# Side-chain requirements of a minibinder directed at a Caulobacter segnis AraC-family regulator

The target was an AraC-family transcriptional regulator from Caulobacter segnis, or possibly one domain of it, with the sequence: MSFAAPRAAQPIVGPSAIVHPGRQPSERSPGHLHDRRPEGLLPWQVSRVRAYIDAGLQGRVSLSVAAGHARLSSGYFSRCFRRFFGVTFSRYVARRRVERAQGLMLEDGRKLCQIALACGFADQAHFTRTFGSLTGCSPARWRRRTLSDRPAARISMDVCAGEAASWKP

The starting design was a 79-residue minibinder: SLAERLFRERPDSVRAAVREAVYLGEPWLWFELGGRFSPPIRLSPEQVAELARIYREKGADAAIERAKEYIREALEAAQ

Computed backbone of the complex, before any changes:
Amino acid sequence: MSFAAPRAAQPIVGPSAIVHPGRQPSERSPGHLHDRRPEGLLPWQVSRVRAYIDAGLQGRVSLSVAAGHARLSSGYFSRCFRRFFGVTFSRYVARRRVERAQGLMLEDGRKLCQIALACGFADQAHFTRTFGSLTGCSPARWRRRTLSDRPAARISMDVCAGEAASWKP
Amino acid sequence: SLAERLFRERPDSVRAAVREAVYLGEPWLWFELGGRFSPPIRLSPEQVAELARIYREKGADAAIERAKEYIREALEAAQ
């Protein structure tokens, strides 16, 4: 049970977790030409929004509340979010829920219906559809292949990666 | 190859995935191709740190080029 939280539960602790302390760009950053422009969201905005999303996955996650954490209007935030993450807010939240579910599947033999509810899916059918849409295979098949295939642990590939050659529409 | 198709058809998705991993220190690279996310690729902590260092020192394009090597390896191993 102790590993369910490590990947999702550790919120980004400010900019020091990603953008590093050495020569802080905000103070004097002549050597960071490639990093001078915000890529849709500033590092502190990314950190706060991600922490909000991850803390709320088991329940409701609202675009307007997330926008508040970034101190942006909802419309502007939606565009900035898409610029930074490359997907809509709702698709990103679904992805985070699937990622949390994958972590839980590896930690113990909890039933898939329990995992679905713990990750904010309405029921197991909703979880299965979303998981399949996002990963290309069912949660049951993914868990079975991933737990039995130790080589995949190093590159952590979806068990449907070999079938991913056929995951074109 | 699937990797080369991804790089050719969705360079924006590859860039966004690398940026997210670097900004958040997270080990997962998720790509969008054909309206679906590709199978996620998990990086080691050392690989994430390397990409973050390259991103910081040489910019996003350099980090993306390095990440493509990891992506090719992962997708070829899955075949």

The site was largely helical. It combined hydrophobic target residues (Pro43, Val46, Phe84, Phe85, Val87, Tyr92, Leu134) with arginines (Arg50, Arg91, Arg95, Arg96) and the acidic Glu39 and Glu99. The binder met it mainly through its second helix and the following loop.

All structures and outcomes described here were computed rather than measured, and real binding may differ. Each mutant of the binder was built from, and compared with, the best design at that point, termed the reference.

## 1. p.Glu20Gln

Glu20, in the binder's second helix, formed salt bridges with target Arg50 and Arg95, lay against Phe85 and Tyr92, and hydrogen-bonded to Tyr92. The p.Glu20Gln mutant was predicted to bind far less tightly than the reference. In a shifted pose, Gln20 touched Phe85 and hydrogen-bonded to its backbone, but the salt bridges were gone. Since glutamine is nearly the same size as glutamate, the missing charge was the likely cause.

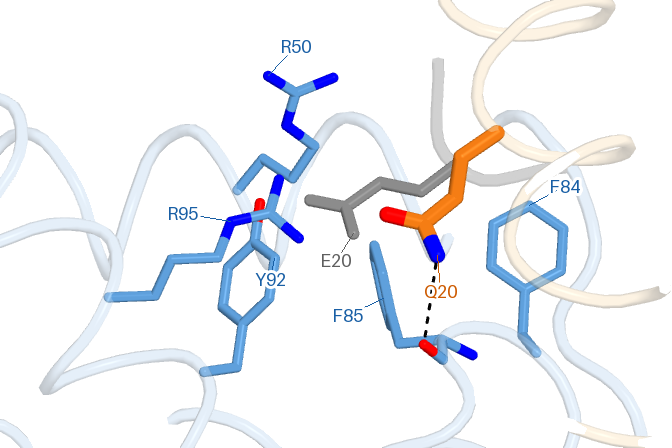
The p.Glu20Gln mutation, with the old side chain in gray, the new one in orange, and target Arg50, Phe85, Tyr92 and Arg95 in blue. These views use one predicted model apiece and draw its polar contacts as dashes; the text goes by what most predictions agree on, which may be fewer bonds.

## 2. p.Tyr55Val

Tyr55, in the binder's third helix, only grazed target Glu39. When p.Tyr55Val was evaluated, the prediction was strongly unfavorable. The binder could no longer be placed reliably on the target. So slight a contact did not explain this, although a β-branched valine may have disturbed the binder's own helix or packing.

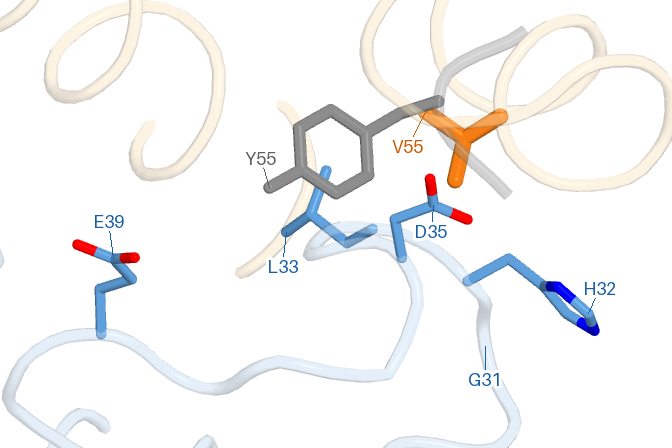
The p.Tyr55Val mutation near target His32, Leu33, Asp35 and Glu39.

## 3. p.Leu24Ala/p.Arg56Tyr

Binder Leu24, in the second helix, rested on target Val46 and Arg50, while binder Arg56, in the third, had no stable partner on the target. The computed consequence of p.Leu24Ala/p.Arg56Tyr for complex formation was a loss. Ala24 reached only Arg50, Tyr56 brushed target Pro43, and binder Tyr23 moved against target Leu42. Losing the Val46 contact was a plausible cause, but the mutations were not tested separately.

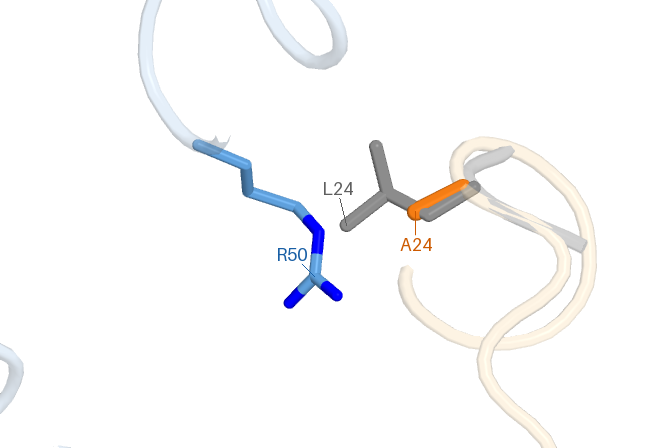
The p.Leu24Ala mutation beside target Arg50, with the old binder superposed on the new pose.

## 4. p.Leu24Met

The p.Leu24Met mutation replaced the same branched leucine, on target Val46 and Arg50, with a flexible, unbranched chain. Predicted affinity decreased. Met24 kept Arg50 but lost Val46, and binder Tyr23 gained a hydrogen bond to target Glu39. Hydrophobicity alone therefore seemed insufficient, with leucine's shape probably fitting this surface better.

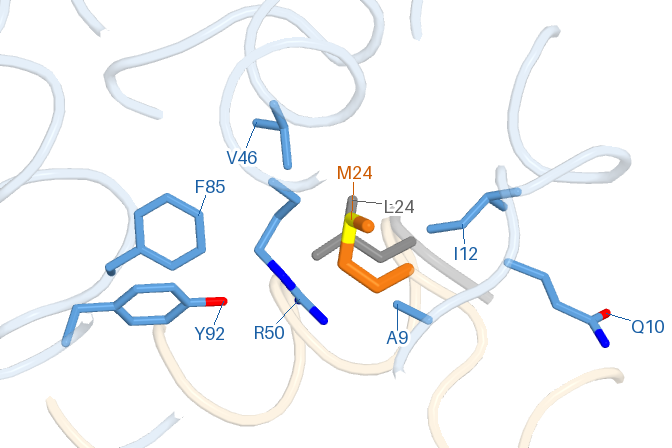
The p.Leu24Met mutation among target Val46, Arg50, Phe85 and Tyr92.

## 5. p.Tyr23Phe/p.Leu24Lys

In the binder's second helix, Tyr23 covered target Pro43 and Phe84, next to Leu24 on target Val46 and Arg50. The p.Tyr23Phe/p.Leu24Lys mutant was expected to bind much more weakly than the reference. No dependable arrangement of the complex emerged. A lysine facing a valine and an arginine would be poorly matched, though removal of the tyrosine hydroxyl may also have contributed.

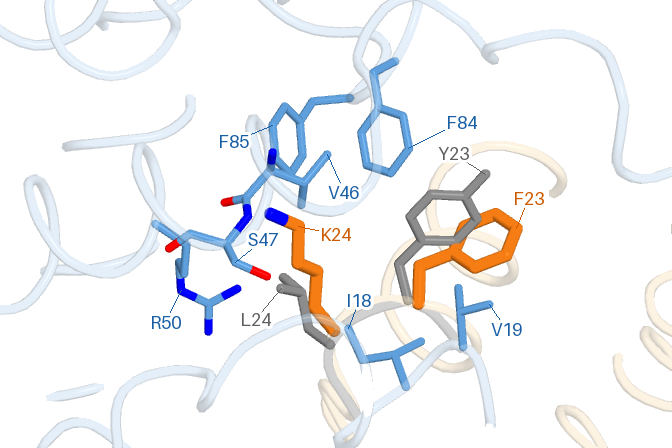
The p.Tyr23Phe/p.Leu24Lys mutant superposed on the earlier pose, with target Val46, Arg50, Phe84 and Phe85.

## 6. p.Glu26Asn

Glu26, in the binder's loop, paired with target Arg50 and Arg96 but also lay near the like-charged Glu99. The modelled effect of p.Glu26Asn on binding was unfavorable. Asn26 hydrogen-bonded to Glu99 and gave up the salt bridges. As the pose moved, binder Leu24 reached target Phe85, binder Trp28 reached target Glu99 and Gln102, and binder Ser38 and Pro39 left target Trp167. Attraction to the arginines had apparently outweighed any repulsion from Glu99.

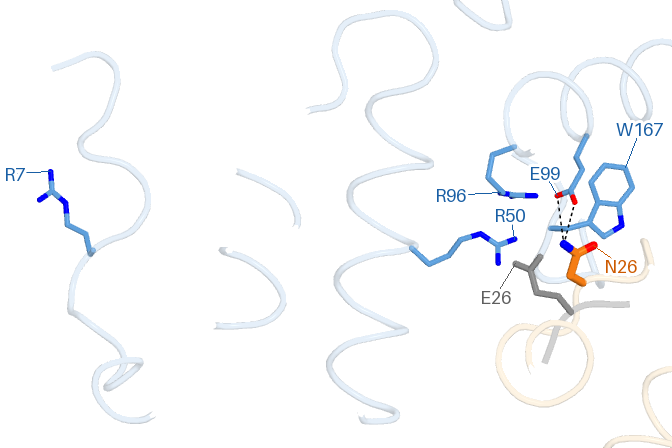
The p.Glu26Asn mutation with target Arg50, Arg96 and Glu99.

## 7. p.Arg5His/p.Val22Ile

Arg5, in the binder's first helix, made marginal contact with target Lys168, and Val22, in its second, had no consistent target contact. For p.Arg5His/p.Val22Ile, the predicted consequence was a gain in binding, and the mutant became the reference. His5 made no lasting contact, Ile22 settled against target Ile18, and binder Pro39 left target Trp167. The added hydrophobic contact may have helped, as may removing a positive charge near a lysine, but neither mutation could be credited alone.

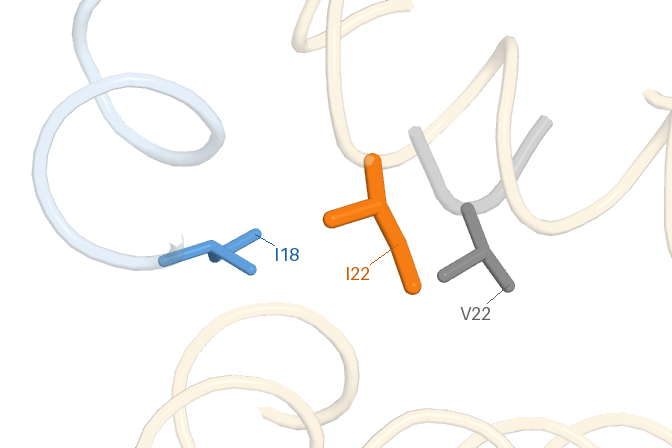
The p.Val22Ile mutation beside target Ile18.

## 8. p.Trp28Phe

Binder Trp28 lay in the loop without persistently touching the target. Following p.Trp28Phe, computed affinity was maintained, and the reference was kept. Phe28 was equally disengaged, suggesting that ring size mattered little here.

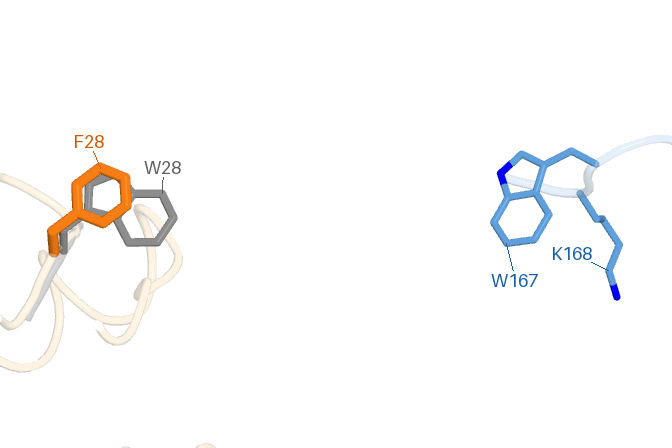
The p.Trp28Phe mutation with target Trp167 and Lys168.

## 9. p.Glu32Asp

Glu32, in the binder's loop, formed a salt bridge with target Arg91. The p.Glu32Asp mutant was predicted to bind far more tightly, and it became the reference. Asp32 preserved the salt bridge and also lay against target Val87, while a backbone hydrogen bond from binder Gly35 to Arg91 disappeared. Carrying the same charge on a shorter side chain probably let the loop sit more snugly.

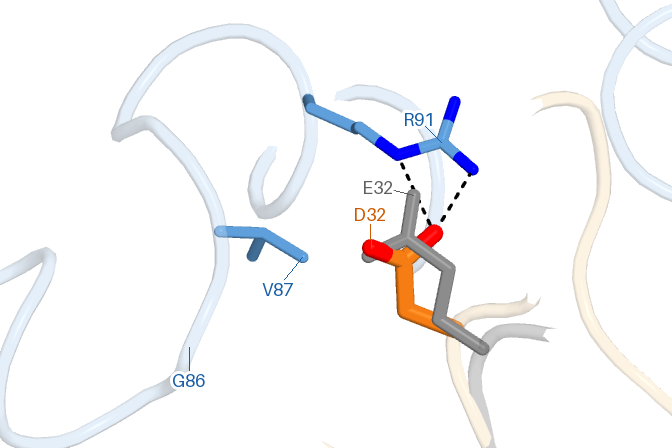
The p.Glu32Asp mutation with target Gly86, Val87 and Arg91.

## 10. p.Ala16Phe

Ala16, in the binder's second helix, touched target Phe85. The prediction for p.Ala16Phe was neutral, and the mutation was not retained. Phe16 spread over target Phe84, Phe85 and Gly86, and binder Tyr23 hydrogen-bonded to target Glu39. However, binder Phe37 left target Val87 and binder Glu26 approached the like-charged target Glu99, so gains and costs may have cancelled.

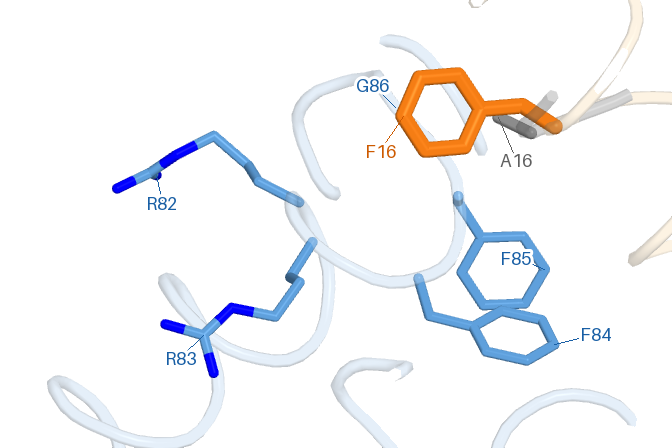
The p.Ala16Phe mutation alongside target Phe84, Phe85 and Gly86.

## 11. p.Trp30Tyr

In the binder's loop, Trp30 lay across target Arg95, Glu99 and Gln102 and hydrogen-bonded to Glu99. The computed result of p.Trp30Tyr was a large loss of binding. Tyr30 still touched Arg95 and Glu99 but lacked the hydrogen bond and the Gln102 contact. The indole presumably offered a breadth and a donor geometry that the phenol could not reproduce.

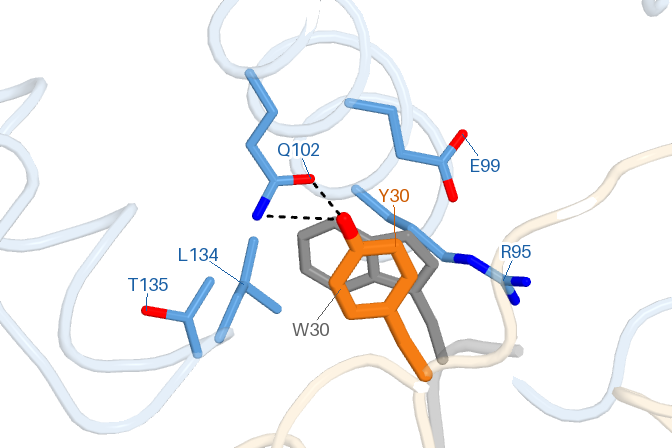
The p.Trp30Tyr mutation with target Arg95, Glu99 and Gln102, the old binder overlaid on the new pose.

## 12. p.Arg19Lys

Arg19, in the binder's second helix, formed a salt bridge with target Glu39, leaned on Phe84, and hydrogen-bonded to the backbone of Arg83 and Phe84. Modelled affinity after p.Arg19Lys was essentially unchanged, so the reference stood. Lys19 reproduced these interactions and also bonded to the Glu39 backbone. Binder Arg15 gained a salt bridge to Glu39, while binder Tyr55 lost its hydrogen bond there. Either long, positive side chain seemed adequate.

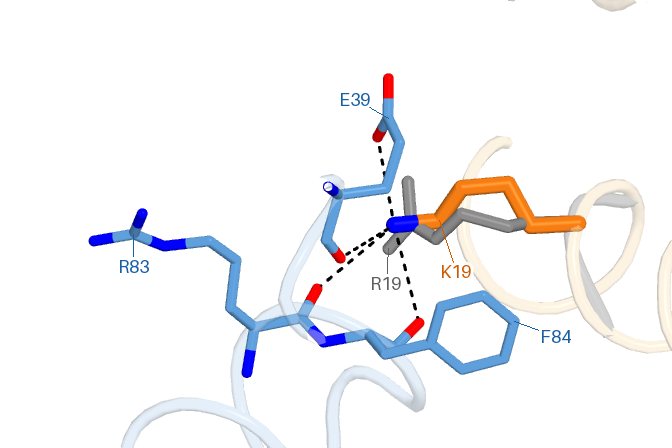
The p.Arg19Lys mutation with target Glu39, Arg83 and Phe84, the old binder overlaid on the new pose.

## 13. p.Asp32Gln

Asp32, in the binder's loop, contacted target Val87 and paired with Arg91. The p.Asp32Gln mutant was expected to bind far less tightly than the reference. Gln32 only skimmed those residues, and binder Phe37 lost contact with Arg91, although the hydrogen bond from binder Gly35 returned. Being both longer and neutral, glutamine probably forfeited the close fit as well as the charge pairing.

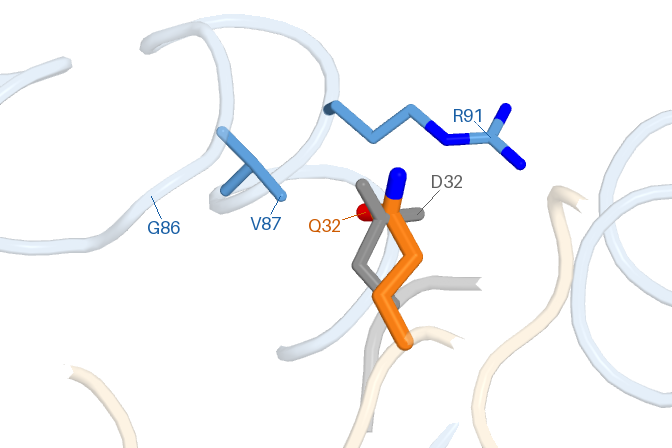
The p.Asp32Gln mutation with target Gly86, Val87 and Arg91.

## 14. p.Arg36Thr/p.Phe37Trp

In the binder's loop, Arg36 touched target Leu134, while Phe37 nestled among target Val87, Arg91, Arg95 and Leu134 and shared a backbone hydrogen bond with Leu134. Evaluation of p.Arg36Thr/p.Phe37Trp gave a strongly unfavorable prediction. Thr36 and Trp37 kept these contacts except that with Arg91, and binder His5, Leu6 and Tyr23 reached target Pro169, Trp167 and Leu42, respectively. The larger ring may have fitted poorly, but its effect could not be separated from that of threonine.

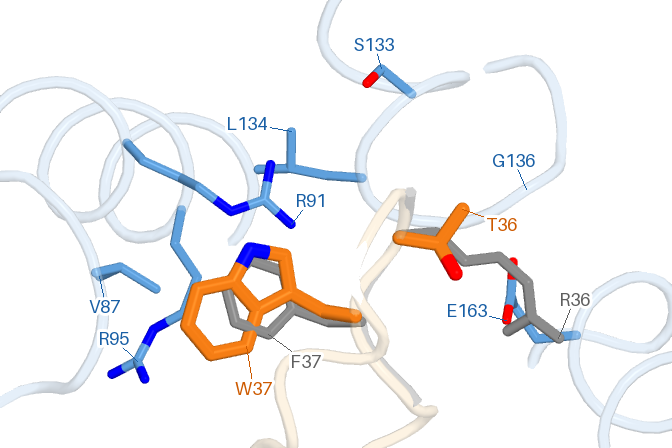
The p.Arg36Thr/p.Phe37Trp mutations with target Val87, Arg91, Arg95 and Leu134, the old binder overlaid on the new pose.

## 15. p.Glu20Asp

The p.Glu20Asp mutation shortened the second-helix side chain that linked target Arg50, Arg95 and Tyr92, while preserving its charge. Its predicted consequence for complex formation was a large loss. No trustworthy pose was obtained. Together with the glutamine mutant, this suggested that position 20 needed both charge and reach, although aspartate's lower helix propensity may also have mattered.

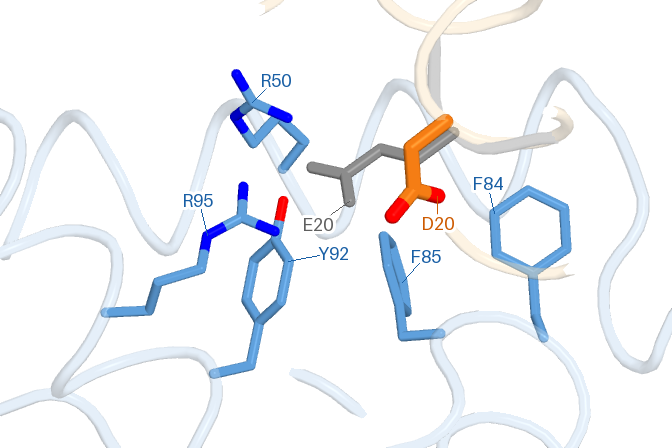
The p.Glu20Asp mutant superposed on the earlier pose, with target Arg50, Phe85, Tyr92 and Arg95.

## 16. p.Leu24Phe/p.Glu26Tyr

Binder Leu24 still rested on target Val46 and Arg50, and Glu26, in the adjoining loop, paired with Arg50. Following p.Leu24Phe/p.Glu26Tyr, computed affinity fell sharply. Phe24 kept leucine's partners and added target Phe85, and Tyr26 hydrogen-bonded to target Arg96 and Glu99. The salt bridge was lost, however, and binder Phe37 left target Arg91. As with asparagine, the missing charge at position 26 was a plausible cause, though bulk at position 24 could have contributed.

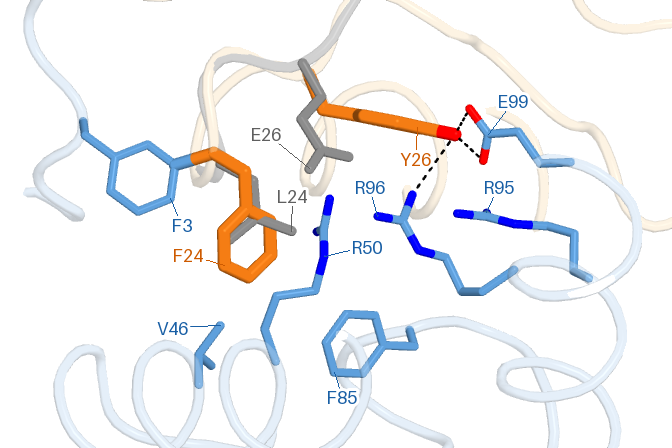
The p.Leu24Phe/p.Glu26Tyr mutations with target Val46, Arg50, Phe85, Arg96 and Glu99, the old binder overlaid on the new pose.

## 17. p.Trp28Tyr

Trp28, in the binder's loop, still lacked a stable target contact. The p.Trp28Tyr mutant was predicted to bind about as well as the reference and was not adopted. Tyr28 found no regular partner either, although binder Leu2, Leu33 and Ser38 came against target Trp167. Those additional contacts appeared to bring little net benefit.

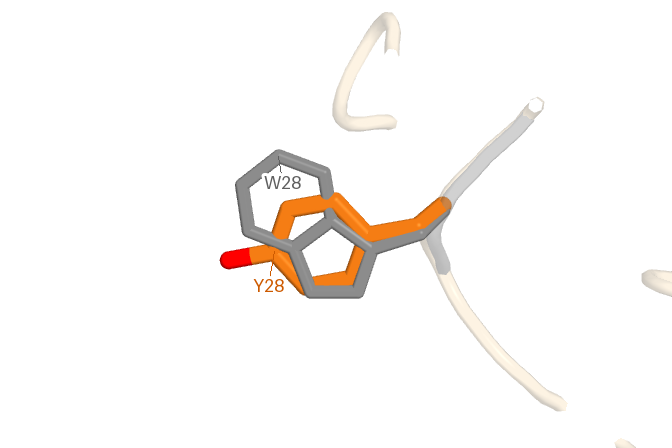
The p.Trp28Tyr mutation, with the old binder overlaid on the new pose and no target residue near enough to be drawn.

## 18. p.Arg19Glu/p.Arg36Gly

Binder Arg19, in the second helix, engaged target Glu39, Arg83 and Phe84, while binder Arg36, in the loop, touched target Leu134. The modelled effect of p.Arg19Glu/p.Arg36Gly was strongly unfavorable. The binder's position became uncertain. Glutamate would be expected to repel Glu39 and could not donate the hydrogen bonds to the target backbone, but glycine may also have loosened the loop.

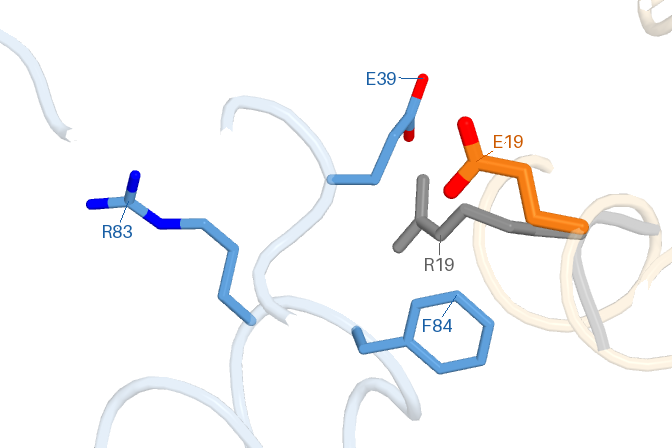
The p.Arg19Glu mutation with target Glu39, Arg83 and Phe84, the mutant superposed on the earlier pose.

## The resulting design and the target's preferences

The best design carried p.Arg5His/p.Val22Ile/p.Glu32Asp. Its interface was modelled with confidence, and it was predicted to bind far better than the starting design.

Its sequence was: SLAEHLFRERPDSVRAAVREAIYLGEPWLWFDLGGRFSPPIRLSPEQVAELARIYREKGADAAIERAKEYIREALEAAQ

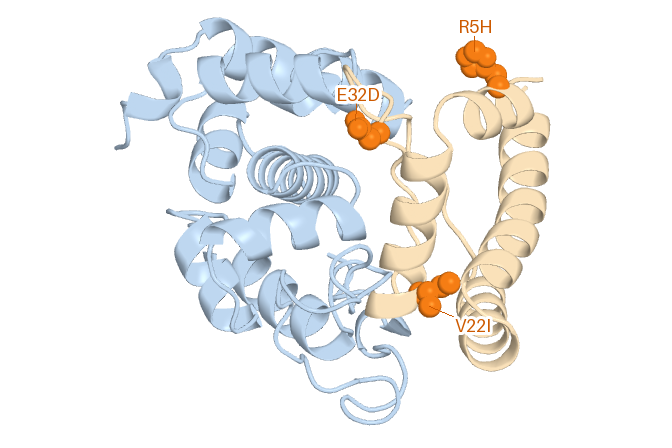
The whole final complex, with the target in pale blue, the binder in pale orange and the side chains that differ from the start as orange spheres.

The predictions favored acidic binder residues facing the target's arginines: Glu20 against Arg50 and Arg95, Glu26 against Arg50, and Asp32 against Arg91. The preferred length depended on position, since the same glutamate-to-aspartate change was strongly favored at 32 and strongly disfavored at 20. Opposite target Glu39, binder position 19 accepted either arginine or lysine.

Around these charges, the favored binder kept Leu24 on target Val46, Trp30 across target Arg95, Glu99 and Gln102, and Tyr55 in its third helix. Binder Tyr23, on target Pro43, Val46 and Phe84, and binder Phe37, between target Val87 and Leu134, also carried the interface, although evidence for them, as for His5 and Ile22, came only from paired mutations. Position 16 tolerated alanine or phenylalanine, and position 28 every aromatic residue tried.

The predictions argued against neutralizing the interface acids, reshaping Leu24, or shrinking Trp30 or Tyr55, and less directly against an acid at position 19 or a larger ring at 37. They favored matched charge and well-fitted side chains over simply adding contacts.